# Substitutions in a nanobody against a phosphopantetheine attachment site

The surface this nanobody covered combined a helix near the target's C-terminus with an extended N-terminal segment and the edge of a nearby loop. Charged and polar side chains sat there among small hydrophobic patches. The target was a phosphopantetheine attachment site from Streptosporangiales, possibly one domain of a larger protein.

Target sequence: MPEPATGVFTLEDLRSMLRVDDADELTESTVDKEFEYLGYDSLAKYELISQLVRRHGIQISEETMVHLHTPRQAIDHINSLLAAASDNAVRS

Starting nanobody: QVQLQESGGGLVQAGGSLRLSCAASGNTSGLFSFGWYRQAPGKEREFVAAIFSEGNTHYADSVKGRFTISRDNAKNTVYLQMNSLKPEDTAVYYCASLTTGYWGQGTQVTVSS

Nothing here was measured: all structures and binding effects are computational predictions. Residues are numbered sequentially along each chain, without an antibody numbering scheme. Each design added two substitutions to the parent sequence, meaning the best one found up to that point.

In the starting model, the binder's CDR1 and CDR2 lay along the target helix from R72 to A84. CDR3 reached toward target V8 and L11, and framework residues Y37 and W103 also rested against V8.

## F32W and S33F

The F32W/S33F variant was predicted to bind less avidly than the parent sequence. In CDR1, F32 had rested against target V31, R72, I75 and D76, while S33 hydrogen-bonded to D76. The variant could not be placed reliably on the target. Phenylalanine at 33 adds bulk and cannot make that bond, a plausible cost, although the two substitutions were not separated.

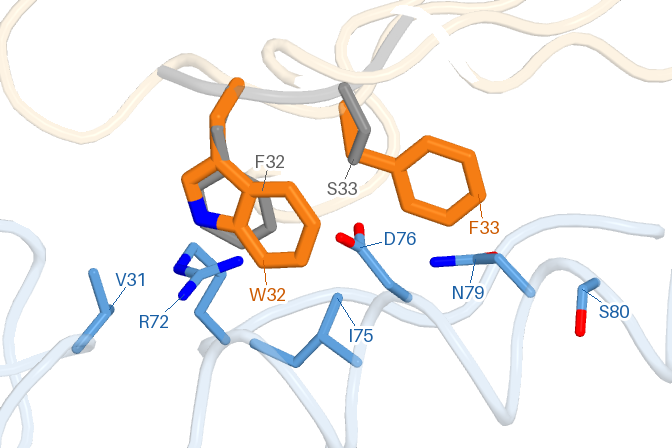
F32W and S33F laid onto the earlier pose near target V31, R72, I75 and D76, with old side chains gray, new ones orange and target residues blue. Each close-up shows one of several predicted models, with close polar atoms joined by dashes; the text counts only contacts that most of the models share.

## H58I and G101Y

H58I with G101Y was expected to weaken binding. H58 in CDR2 had covered target A83 and A84, and G101 in CDR3 only grazed T10. No dependable binding geometry emerged. Isoleucine might seem a natural partner for alanines, but either its branched shape or the loss of glycine's flexibility could have hurt.

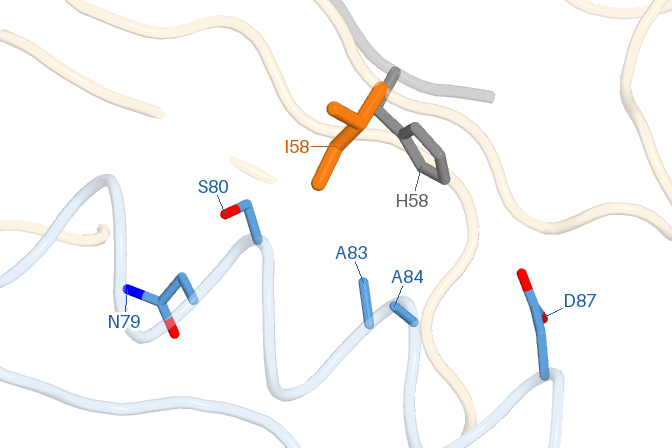
H58I beside target S80, A83 and A84.

## F32L and G101D

With F32L and G101D, predicted binding deteriorated, and the model gave no trustworthy pose. Leucine offers less surface than phenylalanine to the patch around target I75, while aspartate put a charge where G101 had skimmed target T10. Either could have contributed.

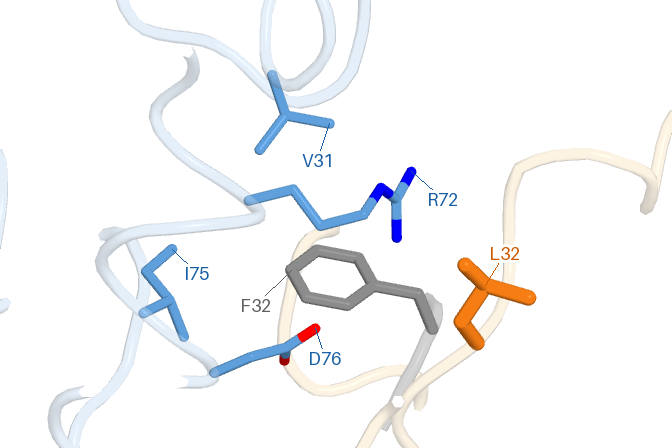
F32L near target V31, R72, I75 and D76.

## S53Q and T99N

The S53Q/T99N variant probably bound far more strongly, according to the prediction, and became the parent sequence. In CDR2, Q53 kept serine's contact with target R72 and its backbone hydrogen bond to D76, but gave up the side-chain bond to D76. In CDR3, N99 preserved threonine's backbone-to-backbone hydrogen bond with target L11. These contacts do not explain so large a gain, and neither substitution can take the credit alone.

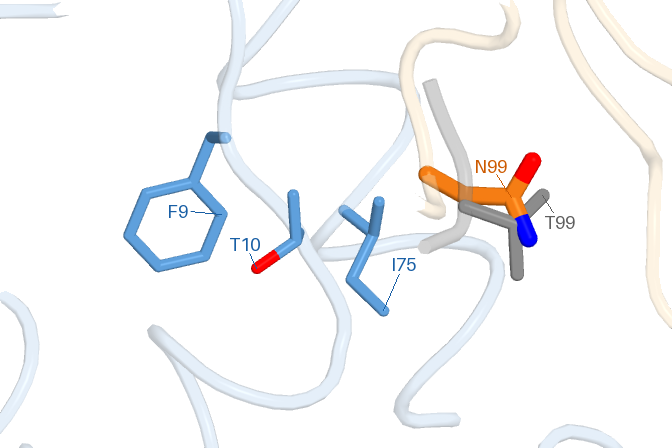
T99N near target F9, T10 and I75.

## Y59M and G101P

For predicted binding, Y59M with G101P was strongly detrimental. Y59 in CDR2 had made no steady target contact and G101 had only brushed target T10, yet the variant's placement became uncertain. The effect may have been indirect, since proline restricts the backbone and Y59 may help support its own loop.

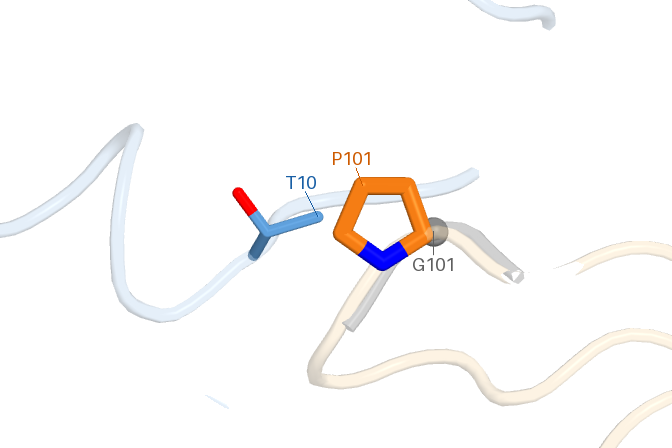
G101P laid onto the earlier pose beside target T10.

## Q53V and Y59K

Against the target, the Q53V/Y59K form was predicted to perform worse than the parent sequence. V53 still touched target R72 and held the backbone bond to D76, while K59 came just within reach of target D87. With so little changed at the interface, the contacts leave the decline unexplained.

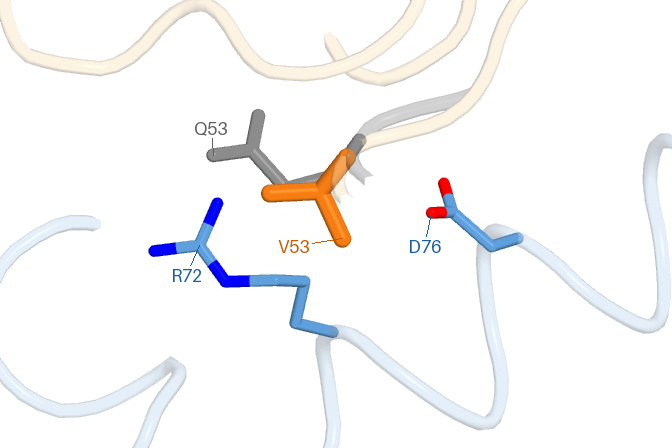
Q53V beside target R72 and D76.

## Q53D and L98T

The Q53D/L98T variant was likely, by computation, to bind far less avidly than the parent sequence. D53 kept glutamine's contacts and added a salt bridge to target R72. In CDR3, L98 had leaned on target N79, whereas the shorter T98 touched V8 instead. The lost contact may have mattered, or aspartate may have sat poorly near the acidic target D76. A new salt bridge was not enough to carry the pair.

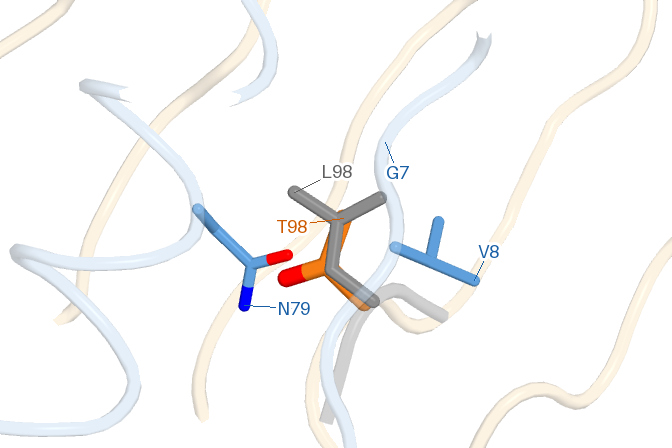
L98T near target G7, V8 and N79.

## F32L and F52Y

F32L with F52Y was expected to weaken binding sharply. F32 had covered target R72, I75 and D76, and F52 in CDR2 lay across D76, N79 and S80. The variant found no convincing pose. Shrinking one side chain and adding a hydroxyl to the other may have disturbed the close fit along the helix.

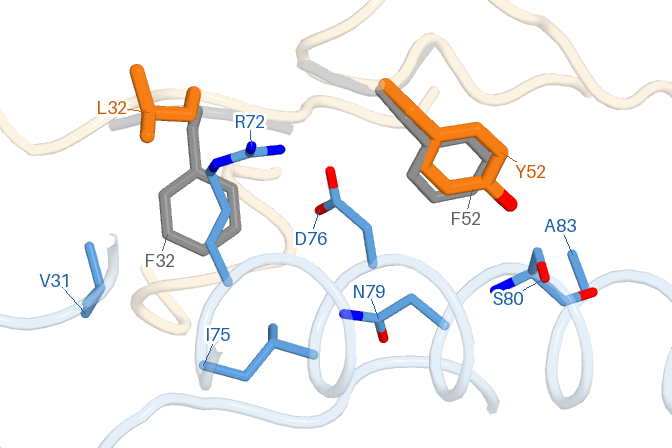
F52Y and F32L laid onto the earlier pose along target R72, I75, D76, N79 and S80.

## L98I and G101I

With L98I and G101I, modelled binding fell steeply and no reliable complex formed. Isoleucine is as hydrophobic as leucine but branches closer to the backbone, which could have spoiled the fit against target N79. It also brought bulk to position 101, where glycine had barely reached target T10.

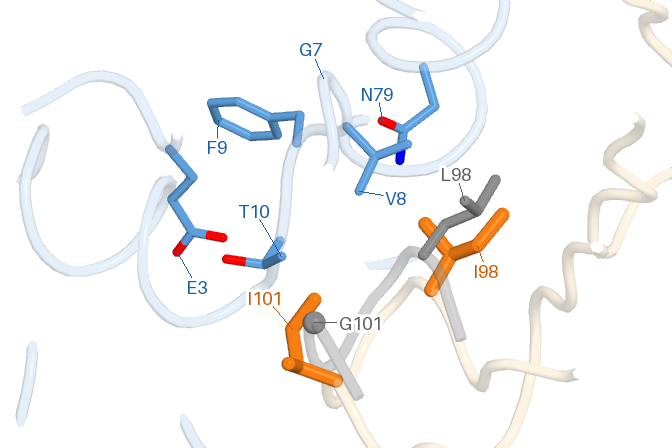
L98I and G101I near target V8, T10 and N79.

## S33A and F52Q

The S33A/F52Q variant probably bound much less strongly, and its computed pose was unreliable. Alanine removed the hydroxyl that bonded to target D76, while glutamine replaced the ring spanning D76, N79 and S80. Even polar helix residues offer carbon surfaces that a flat ring can cover, and a flexible amide may do that less well.

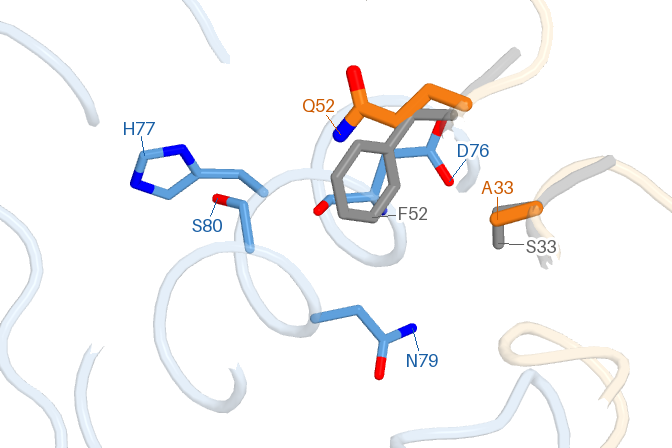
F52Q and S33A laid onto the earlier pose near target D76, N79 and S80.

## F32V and L98N

The combination of F32V and L98N was highly detrimental to predicted binding, leaving the binder without a clear placement. Valine is much smaller than the ring that had met target R72, I75 and D76, and asparagine made the contact with N79 polar. Both removed hydrophobic surface, a likely cost.

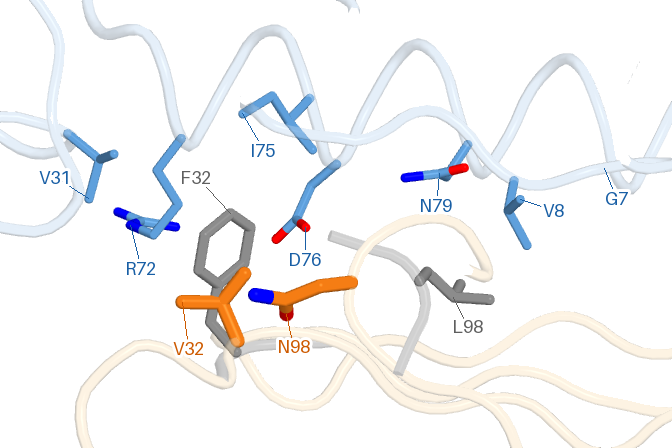
L98N and F32V laid onto the earlier pose near target R72, I75, D76 and N79.

## L98V and T100G

The L98V/T100G form performed far worse than the parent sequence in the prediction, and its pose was unresolved. Valine may have been too short to reach target N79 as leucine had. T100 only grazed target T10, but glycine there could have loosened CDR3.

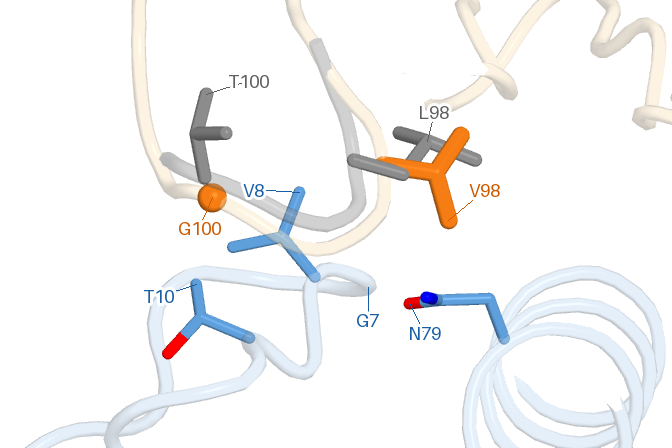
L98V and T100G laid onto the earlier pose near target V8, T10 and N79.

## L98R and G101R

The L98R/G101R variant was predicted to bind much less avidly than the parent sequence. Long cationic side chains replaced the leucine against target N79 and the glycine near T10, and no credible pose resulted. Although the target is acidic overall, this short loop may have had no room for them.

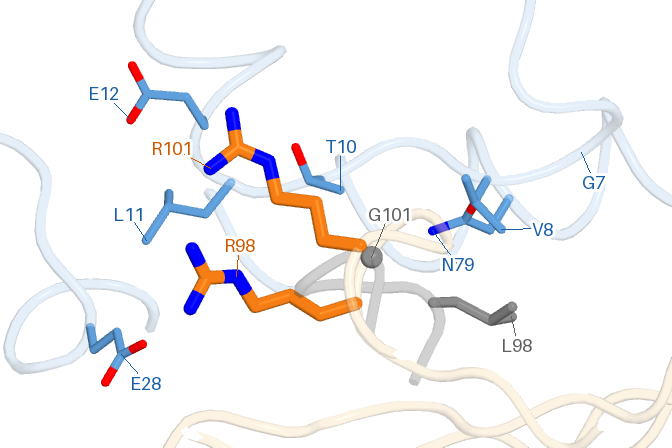
L98R and G101R laid onto the earlier pose near target T10, E12, E28 and N79.

## L98F and N99D

L98F with N99D was expected to weaken binding greatly, and the model could not settle on an arrangement. Phenylalanine may have crowded leucine's place against target N79. Aspartate could in principle keep N99's backbone bond to target L11, but it brought negative charge toward an acidic protein.

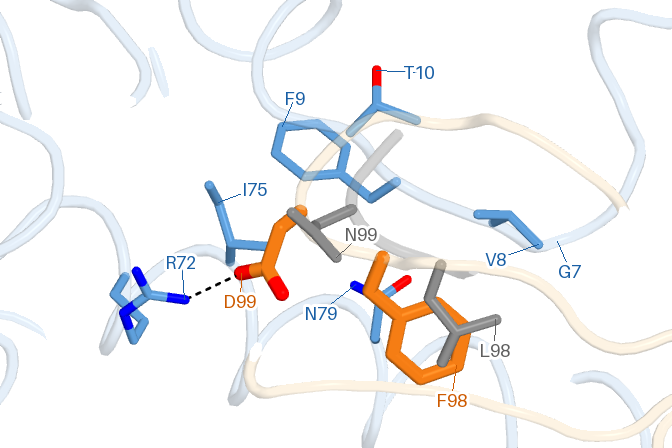
L98F and N99D near target V8, F9, T10 and N79.

## S33D and N99E

With S33D and N99E, computed binding deteriorated severely and the pose became doubtful. S33 had hydrogen-bonded to target D76, so aspartate there would face a like charge. Glutamate added another acid where N99 had paired with the backbone of target L11. Repulsion is a reasonable, unproven explanation.

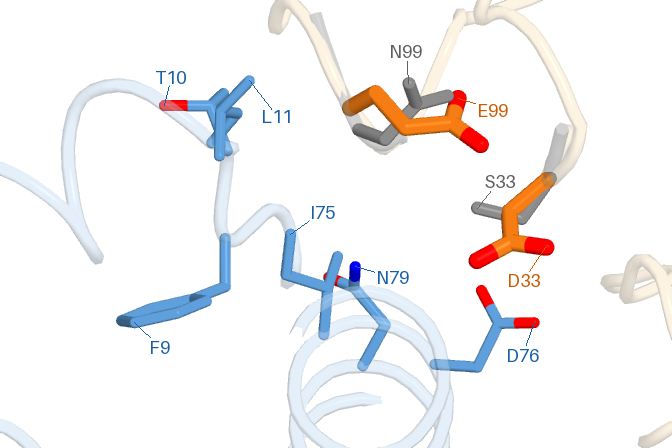
N99E and S33D laid onto the earlier pose near target T10, L11 and D76.

## F32W and H58K

The F32W/H58K variant probably bound more strongly, by the model's estimate, and became the parent sequence. W32 kept the contacts with target R72 and I75, reached V31, and hydrogen-bonded to D76, while binder S33 lost its own bond to D76. K58 lay against target S80 and A84, where histidine had covered A83 and A84.

Tryptophan's broad ring and NH donor appear to suit a hydrophobic patch bordered by an acid, though lysine may share the credit. F32W had fared worse alongside S33F in the starting sequence, which suggests that its context mattered.

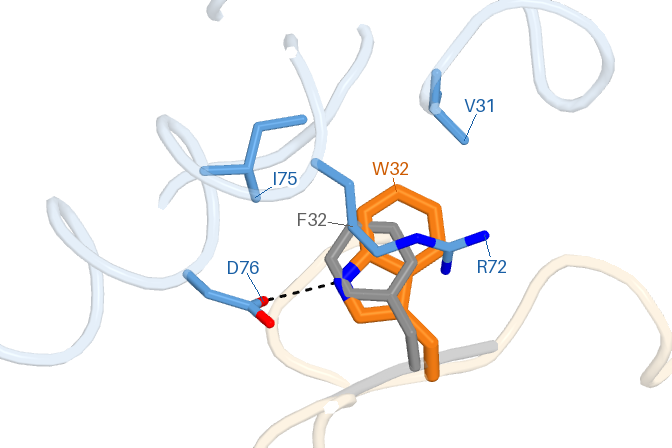
F32W against target V31, R72, I75 and D76.

## F52M and T100P

For modelled binding, F52M with T100P was very detrimental, and no firm pose remained. Methionine kept position 52 hydrophobic but lacked the flat face that had covered target D76, N79 and S80. Proline, replacing a threonine at the fringe of target T10, may also have distorted CDR3.

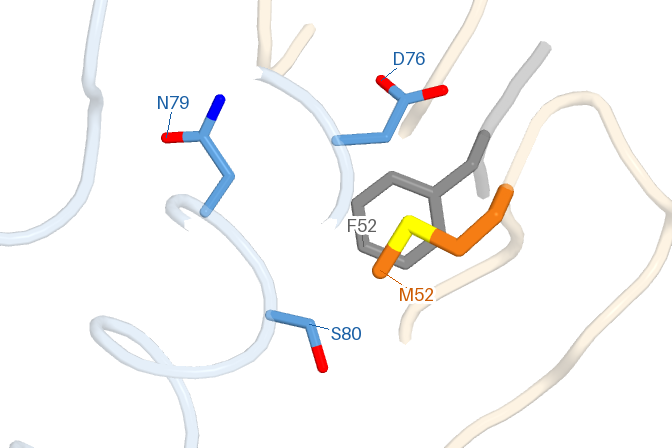
F52M near target D76, N79 and S80.

## W32Y and Q53G

Against the target, the W32Y/Q53G form was predicted to do far worse than the parent sequence. Y32 touched target R72 and D76 but lost tryptophan's contacts with V31 and I75 and its hydrogen bond. Q53 had by now gained a hydrogen bond to target R72, but glycine lost all contact with that residue and kept only the backbone bond to D76. Both losses plausibly contributed.

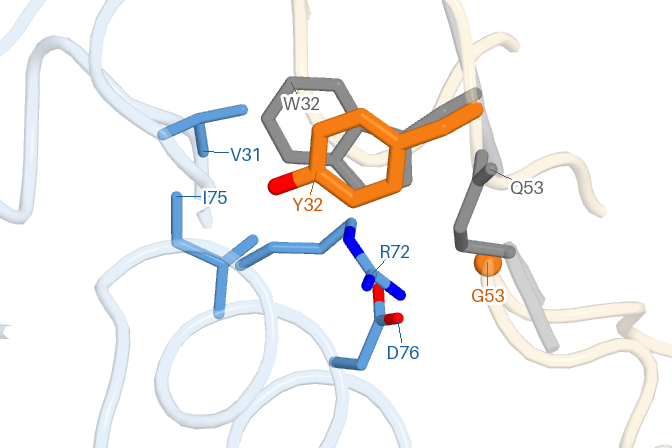
W32Y and Q53G near target V31, R72, I75 and D76.

## The resulting nanobody

The best design carried F32W, S53Q, H58K and T99N. Its predicted binding was far better than that of the start, with moderate confidence in the modelled interface.

Final nanobody: QVQLQESGGGLVQAGGSLRLSCAASGNTSGLWSFGWYRQAPGKEREFVAAIFQEGNTKYADSVKGRFTISRDNAKNTVYLQMNSLKPEDTAVYYCASLNTGYWGQGTQVTVSS

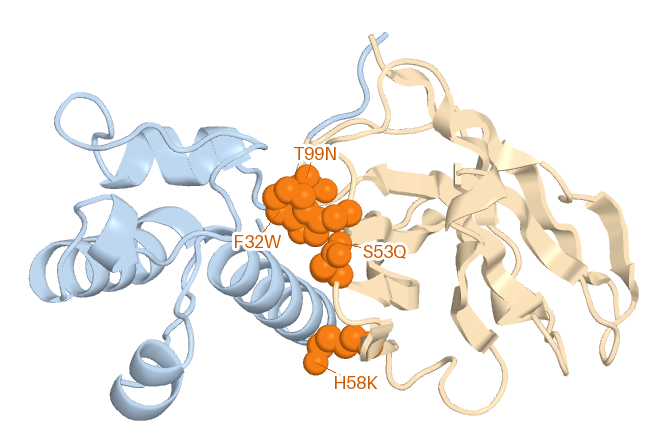
The whole final complex, with the target pale blue, the binder pale orange and side chains that differ from the start as orange spheres.

## What this target wants from a binder

The predictions favored close coverage of the target helix around D76. That meant a large aromatic donor at binder position 32, with tryptophan spanning target V31, R72 and I75 and bonding to D76, and phenylalanine at 52 across D76, N79 and S80. Glutamine at 53 engaged target R72 through its side chain and D76 through its backbone, while lysine at 58 lay along S80 and A84.

In CDR3, the models favored leucine at 98 against target N79 and a neutral asparagine at 99, whose backbone paired with L11. The framework helped too, with R45 hydrogen-bonding to target P4 and T6, and F47 resting on A83.

The predictions disfavored designs with smaller aliphatic residues at 32, acids at 33, 53 or 99, or any tested replacement of F52, L98 or G101. Designs that changed S33, Y59 or T100 also fared worse. Because substitutions always came in pairs, these preferences are firmer for the combinations than for any single residue.